# Tuning a minibinder against a sigma factor-like helix-turn-helix protein

The surface this binder covers is a mostly helical patch on a sigma factor-like helix-turn-helix DNA-binding protein from Flavobacteriaceae. It mixes aromatic, aliphatic and polar side chains, and the 90-residue minibinder lays its third helix across it. All structures and binding outcomes here come from computation, not measurement.

Target (possibly one domain of the protein): MKTYSYDVPQDIFIRYQKAFEQVLDARHYEILRLRVEDGLGFSEIAKLYGLSTEYIRQCAELTFETLEQTGYVGKRVISK

Starting binder: SEEEREISRSLADIRSKIDKAKAEKDLKKKRKMLEELKKEVERVGEEIKEADLDPDVRDRKLRKAKLHEIQVLILLQDVDEELEEEEENN

Here is the predicted structure of the unmutated complex.
Amino acid sequence: MKTYSYDVPQDIFIRYQKAFEQVLDARHYEILRLRVEDGLGFSEIAKLYGLSTEYIRQCAELTFETLEQTGYVGKRVISK
Amino acid sequence: SEEEREISRSLADIRSKIDKAKAEKDLKKKRKMLEELKKEVERVGEEIKEADLDPDVRDRKLRKAKLHEIQVLILLQDVDEELEEEEENN
């Protein structure tokens, strides 16, 4: 079975950063920034905030879902 | 509940208007449509927060409203960039 990435590409995140910053609460926005711009793993971010890794993943998935609905991203097969 | 149905109709109306705005080719008209949509989605978001809804229902409606709001802001940014590019080419 193919494994899919639900991450927002860095260039897309940077381009529309103001939209995400205006709508998302500060914690959700910073989680995205750490993931996309700083390249931190979900477990690393979870440790920083004292949250579950699954919660961090869900934050990323909401943002990806939004961009997918606008047609700016699609699911990506994760390379092995 | 009737509040939930009214909110769902408002969100569906916003979705339809976003689709119409995406199809608009006149950049100044498109921008105006999107600015009005921004105000409308913000207003509906506040209505969802104040409505007498089960927490799960409120969360789902707020998530949909946030998705619409982000879509509108992304489209507005694109329109503003296109308008700026037209000025630079003249």

Every substitution is in the binder, and each mutant is compared with the parent sequence, meaning the best design up to that point.

## Mutant 1

Glutamine goes in place of Leu67, which rests against target Thr66. As long as it is included, the binder is predicted to outbind the parent sequence. Gln67 hydrogen-bonds to Thr66 and reaches target Leu62, while binder Gln71 gains a bond to the Thr66 backbone. This partly polar spot may simply suit leucine poorly. Gln67 is carried forward.

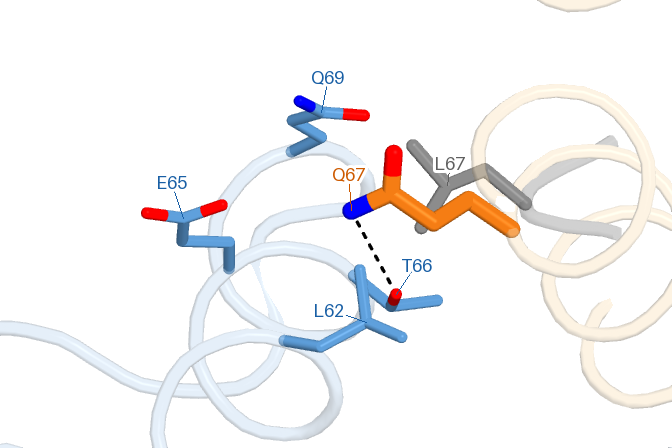
Glutamine in place of Leu67 near target Leu62, Glu65, Thr66 and Gln69, with the old side chain gray, the new one orange and target residues blue. These views use one predicted model apiece and draw its polar contacts as dashes; the text counts only contacts that most of the models share.

## Mutant 2

Next is leucine in place of Asp78, which hydrogen-bonds to target Tyr16 and Tyr72. With this change, predicted affinity falls sharply, and no reliable bound arrangement emerges. Leucine cannot accept hydrogen bonds from tyrosine hydroxyls, and its extra bulk may crowd them.

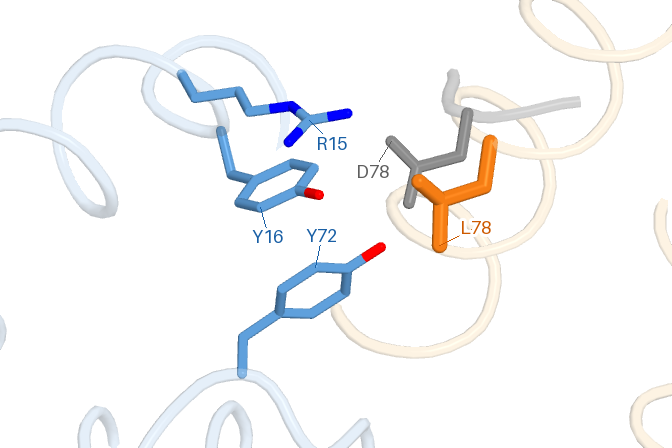
Leucine in place of Asp78, with target Arg15, Tyr16 and Tyr72.

## Mutant 3

Serine goes in place of Gln71, which hydrogen-bonds to target Gln69 and the Thr66 backbone, and isoleucine in place of Leu73, which lies against target Ala19 and Gln22. Per the model, binding moves downward. Ser71 seems too short to keep those bonds, and Ile73 holds Ala19 but loses Gln22. Either could be responsible.

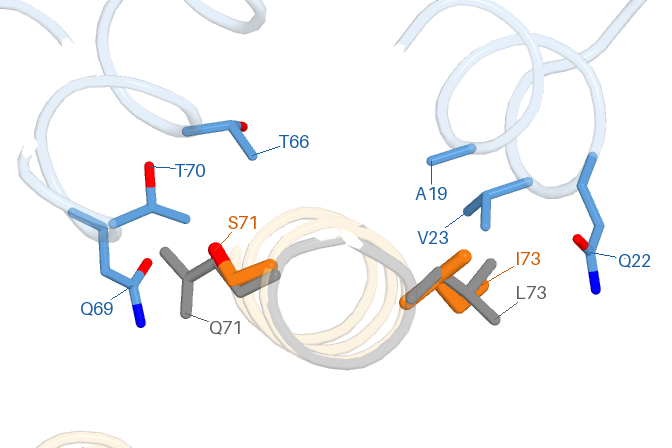
Serine in place of Gln71 and isoleucine in place of Leu73, with target Ala19, Gln22, Thr66, Gln69 and Thr70.

## Mutant 4

This mutant has phenylalanine in place of Leu73, arginine in place of Ile74 and valine in place of Gln77. The old residues touch, respectively, target Ala19 and Gln22; Tyr16, Thr70 and Tyr72; and Tyr16 and the Arg15 backbone. The binder is expected to underperform the parent sequence badly, and its placement becomes uncertain. Putting a charge between the tyrosines is one plausible cause.

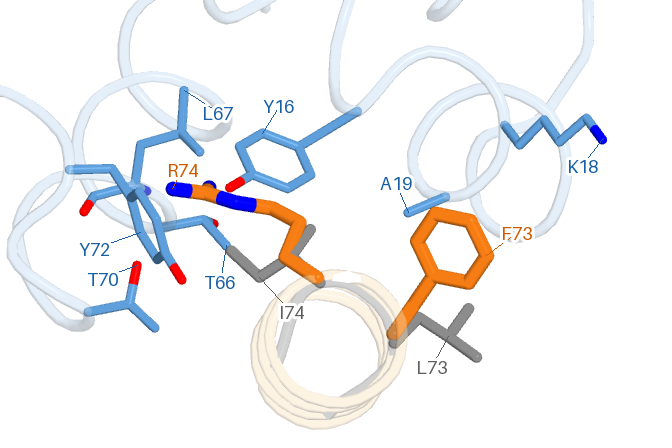
Arginine in place of Ile74 and phenylalanine in place of Leu73, overlaid on the parent's pose, with target Tyr16, Ala19, Thr70 and Tyr72.

## Mutant 5

Here we have tyrosine in place of Lys66 and aspartate in place of Glu69, both originally against target Val23, plus glutamine in place of Asp78, the partner of the target tyrosines. Computed affinity drops steeply, with no trustworthy complex. Glutamine can hydrogen-bond but is longer and uncharged, so it may mimic aspartate poorly, though the other substitutions could also contribute.

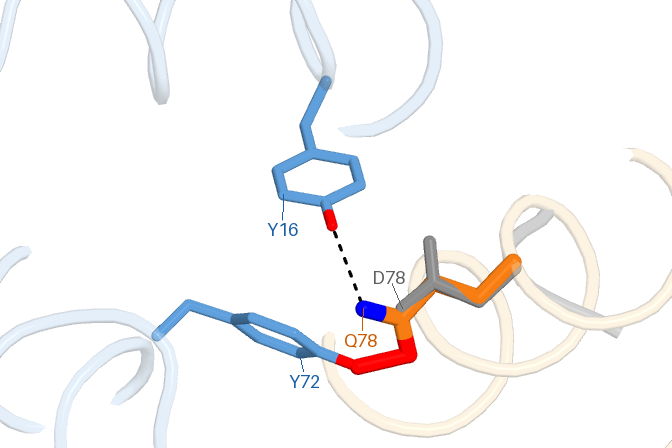
Glutamine in place of Asp78, with target Tyr16 and Tyr72.

## Mutant 6

Histidine goes in place of Lys38, which grazes target Gln22, with serine in place of Ile74 and methionine in place of Asp78, both of which contact target Tyr16 and Tyr72. Modelled binding moves far downward, and the binder finds no convincing position. The tyrosines probably lose nonpolar packing and hydrogen bonding at once.

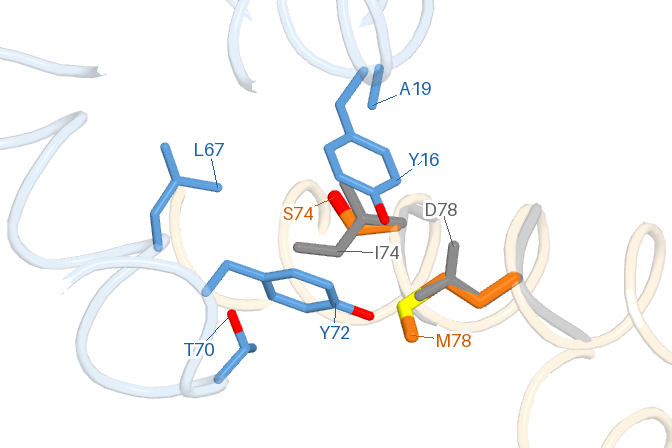
Serine in place of Ile74 and methionine in place of Asp78, overlaid on the parent's pose, with target Tyr16, Thr70 and Tyr72.

## Mutant 7

Now take histidine in place of Gln71, which bonds to target Thr66 and Gln69, and alanine in place of Asp78, which bonds to the tyrosines. With both included, the binder is predicted to trail the parent sequence. His71 lies against target Gln69 and Thr70 without hydrogen bonding, and Ala78 only brushes Tyr72. The complex still forms in the model, hinting that a small residue at 78 is less disruptive than a larger one.

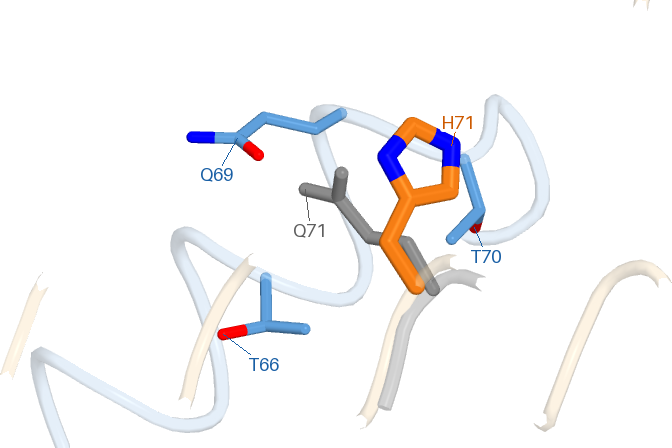
Histidine in place of Gln71, with target Thr66, Gln69 and Thr70.

## Mutant 8

The substitutions are alanine in place of Lys22, arginine in place of Lys38 and lysine in place of Glu69. The old residues respectively bond to the target's Thr70 backbone, graze its Gln22 and rest on its Val23. Predicted affinity falls. Lys69 keeps Val23, but Ala22 and Arg38 make no lasting contact, and binder Ile70 and Ile74 lose some packing. The lost bond or the charge reversal might explain it.

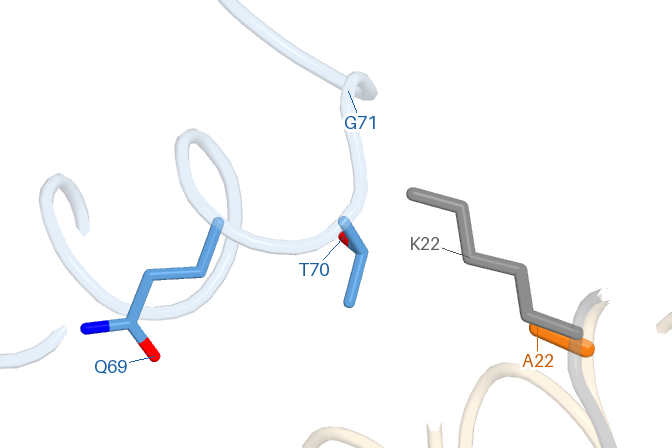
Alanine in place of Lys22, with target Gln69, Thr70 and Gly71.

## Mutant 9

The only change is leucine in place of Ile74, which nestles against target Tyr16, Thr70 and Tyr72. Per the model, binding plunges, and no dependable pose remains. Leucine has the same size and greasiness but branches farther from the backbone, so this site apparently reads shape closely.

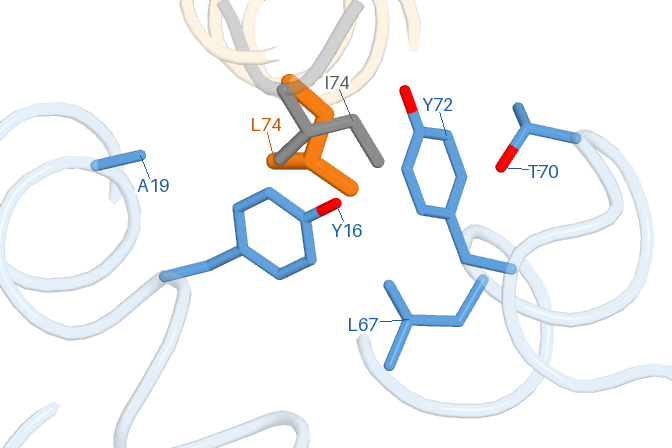
Leucine in place of Ile74, with target Tyr16, Ala19, Thr70 and Tyr72.

## Mutant 10

Phenylalanine goes in place of Leu73, over target Ala19 and Gln22, and valine in place of Ile74, beside the tyrosines and Thr70. The pair is expected to leave the binder far behind the parent sequence. Phe73 trades Ala19 for target Val23, Val74 keeps the tyrosines but misses Thr70, and binder Ile70 loses target Phe20. A bulkier residue beside a smaller one may unseat the helix.

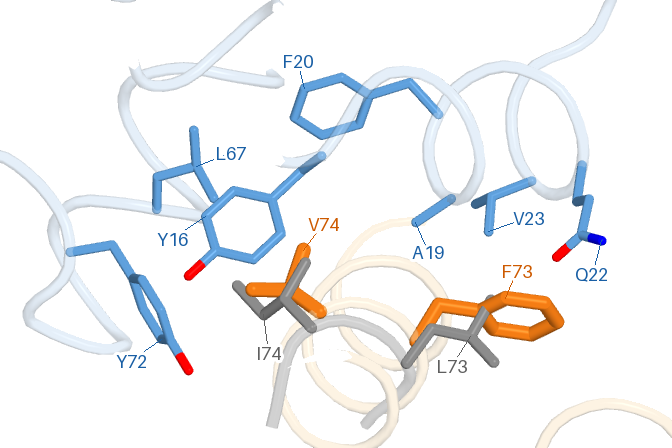
Valine in place of Ile74 and phenylalanine in place of Leu73, with target Tyr16, Ala19, Phe20, Gln22, Val23 and Tyr72.

## Mutant 11

This one has histidine in place of Leu75, which hardly reaches target Tyr72. Computed affinity holds steady. His75 meets target Thr70, and binder Gln67 bonds to target Glu65, but the Gln67 and Gln71 bonds to Thr66 disappear. Gains and losses may cancel, and the parent sequence stays.

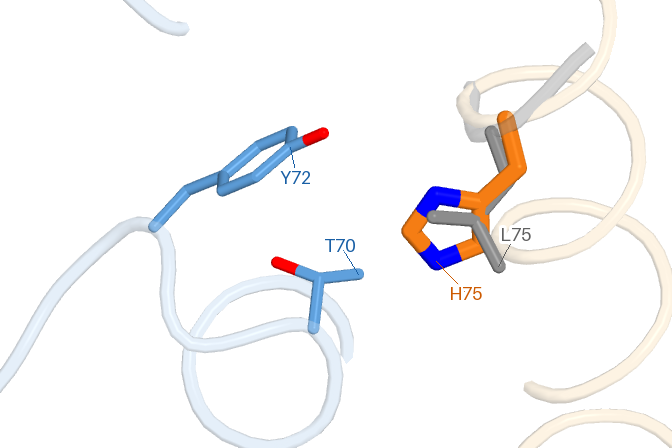
Histidine in place of Leu75, with target Thr70 and Tyr72.

## Mutant 12

Arginine goes in place of Glu69, next to target Val23, and tyrosine in place of Ile70, which sits among target Phe20, Val23, Leu24 and Thr66. Modelled binding moves sharply downward, with no credible docking. A large ring bearing a hydroxyl probably fits this greasy patch poorly, although Arg69 may share the blame.

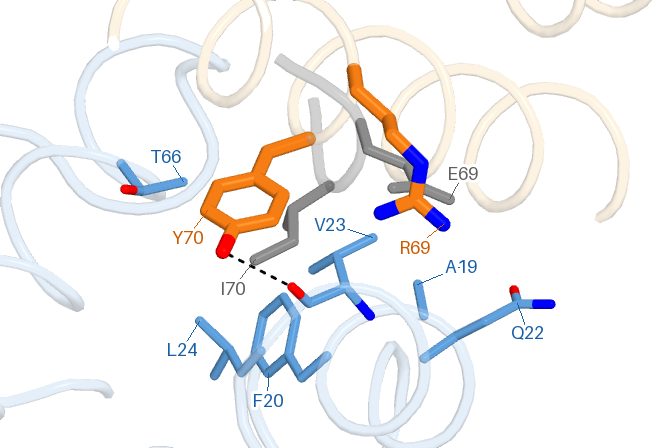
Tyrosine in place of Ile70 and arginine in place of Glu69, with target Phe20, Val23, Leu24 and Thr66.

## Mutant 13

Here phenylalanine goes in place of Ile70, on that same patch. With it, the binder is predicted to underperform the parent sequence. The ring keeps Phe20 and Val23 and adds target Ala19, Leu67, Thr70 and Tyr72, but loses Leu24 and Thr66. Binder Lys22 and Gln67 also lose contacts, suggesting that the bulk displaces the surrounding interface.

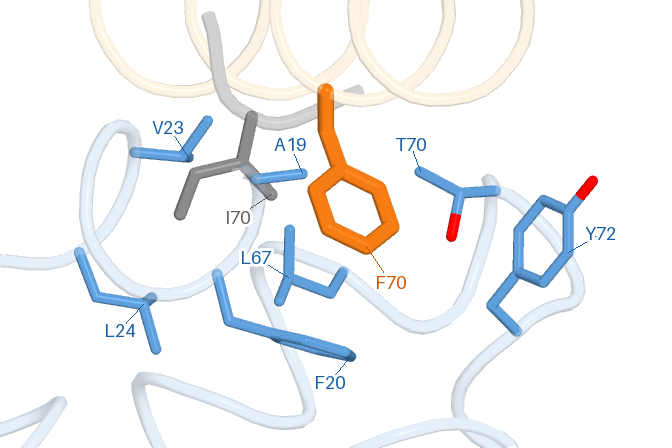
Phenylalanine in place of Ile70, with target Ala19, Phe20, Val23, Leu24, Leu67, Thr70 and Tyr72.

## Mutant 14

Glutamine goes in place of Arg63, which has no persistent target contact, and alanine in place of Gln67, which touches target Leu62 and bonds to Thr66. Predicted affinity rises greatly. Gln63 takes over hydrogen bonding to Thr66, Ala67 tucks against target Gln69, and binder Ile70 shifts from Thr66 toward target Leu67 and Thr70. Alanine may let the helix settle closer while glutamine serves Thr66 from one turn away, but neither is tested alone. Both are carried forward.

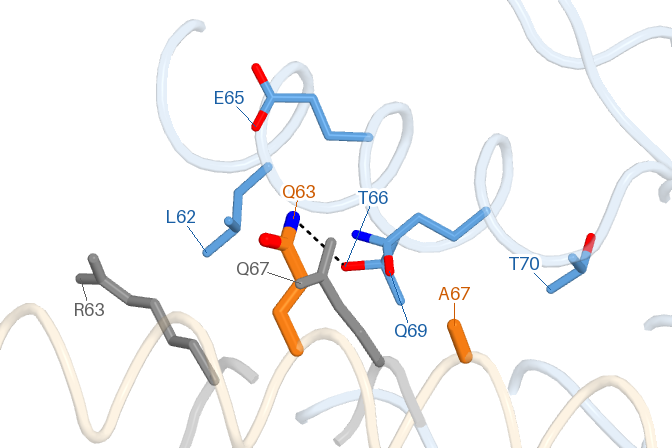
Alanine in place of Gln67 and glutamine in place of Arg63, with target Leu62, Thr66, Gln69 and Thr70.

## Mutant 15

Next come leucine in place of Lys66, on target Val23; arginine in place of Gln71, now only skimming target Thr70 and Tyr72; and lysine in place of Ile74, against the tyrosines. Per the model, binding moves far downward, and the pose is unresolved. Lys74 is the likeliest culprit, given the result with even leucine there.

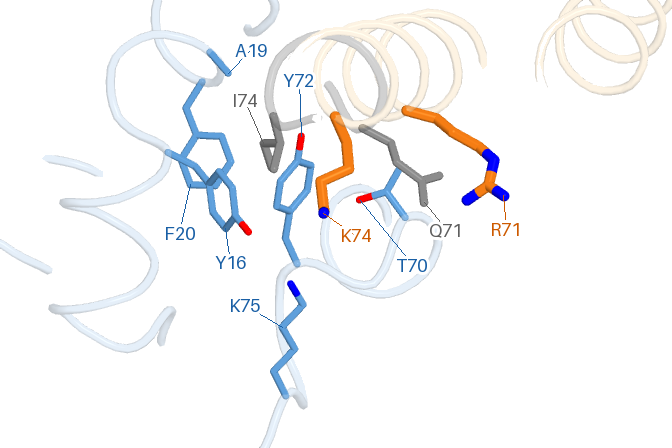
Lysine in place of Ile74 and arginine in place of Gln71, with target Tyr16, Phe20, Thr70 and Tyr72.

## Mutant 16

Valine goes in place of Lys66, against target Val23, and glutamate in place of Gln77, which lies on target Tyr16 and bonds to the Arg15 backbone. The binder is expected to fall well short of the parent sequence. Val66 keeps Val23 and adds target Thr66, but Glu77 makes only glancing contacts, and binder Asp78 loses its bond to Tyr16. Glutamate cannot donate a hydrogen bond to a backbone carbonyl as glutamine can, which may be the problem.

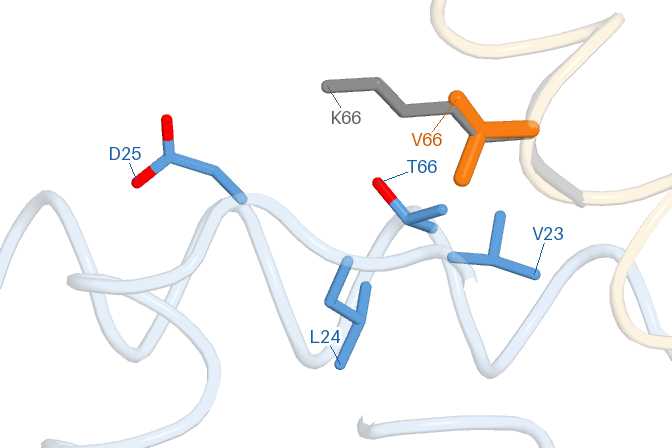
Valine in place of Lys66, with target Val23, Leu24, Asp25 and Thr66.

## Mutant 17

This mutant has glutamate in place of the binder's Arg15 and valine in place of Ile48, neither in steady contact with the target, plus threonine in place of Gln71, which skims target Thr70 and Tyr72. Computed affinity rises. Thr71 only brushes Thr70 and the others still make no stable contact, so the contacts do not explain the gain. All three are carried forward.

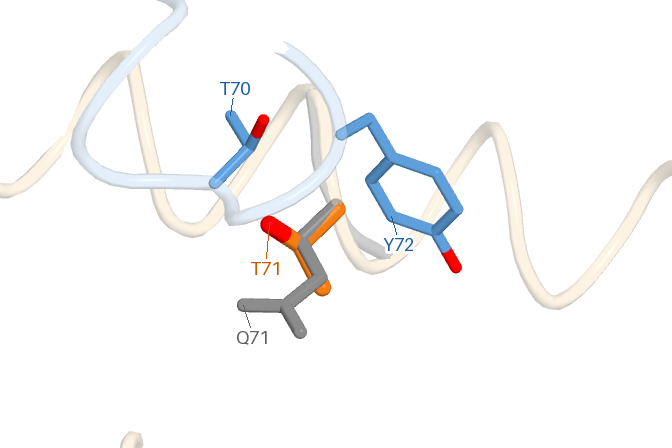
Threonine in place of Gln71, with target Thr70 and Tyr72.

## Mutant 18

Arginine goes in place of Lys64, which lightly touches target Gln69. Modelled binding moves neither up nor down. Arg64 is just as marginal a contact, as might be expected from exchanging long cations at the rim. The parent sequence stays.

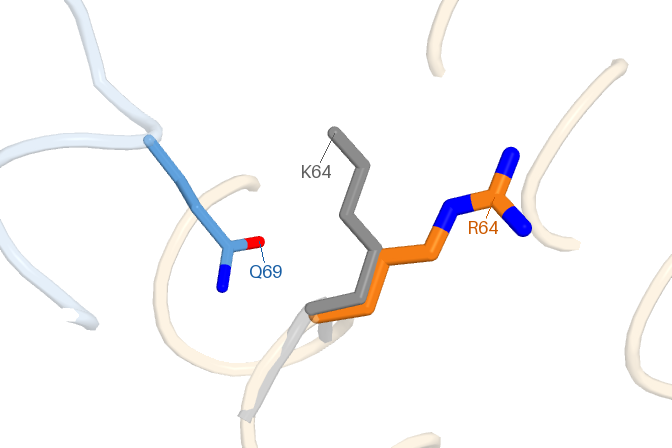
Arginine in place of Lys64, with target Gln69.

## What this target wants from a binder

The best design is mutant 17, which has a confidently modelled interface and is predicted to bind far better than the start. It carries Glu15, Val48, Gln63, Ala67 and Thr71.

Final binder: SEEEREISRSLADIESKIDKAKAEKDLKKKRKMLEELKKEVERVGEEVKEADLDPDVRDRKLQKAKAHEITVLILLQDVDEELEEEEENN

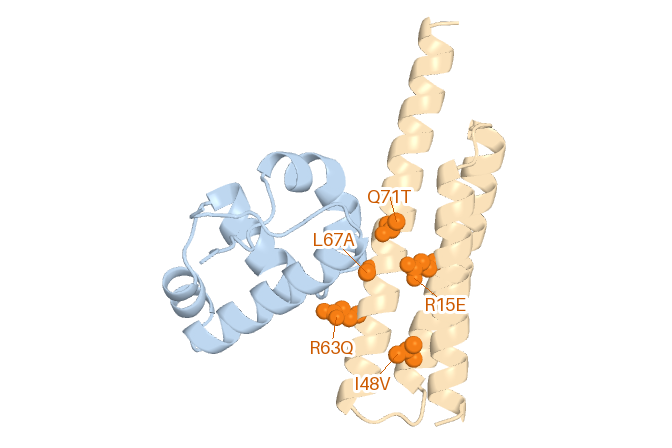
The final complex, with the target pale blue, the binder pale orange and side chains that differ from the start as orange spheres.

The predictions favor an aliphatic center on the binder's third helix: Ile70 against target Phe20, Val23 and Leu24, Ile74 against target Tyr16 and Tyr72, and Leu73 over target Ala19 and Gln22. Binder Lys66 and Glu69 flank target Val23, though neither is tested alone.

Polar groups are favored at both ends. At one, binder Gln77 bonds to the target's Arg15 backbone, Asp78 bonds to its Tyr16, and Asp78 and Glu81 form salt bridges with Arg15. At the other, binder Gln63 bonds to target Thr66 and Gln69, paired with a small residue at 67. Binder positions 64 and 75 tolerate the substitutions tried.

The predictions argue against aromatic rings at binder position 70, against even a conservative replacement of Ile74, and against giving up the short carboxylate at 78. Replacing Leu73 or Gln77 also looks unfavorable, although that evidence comes only from combined substitutions.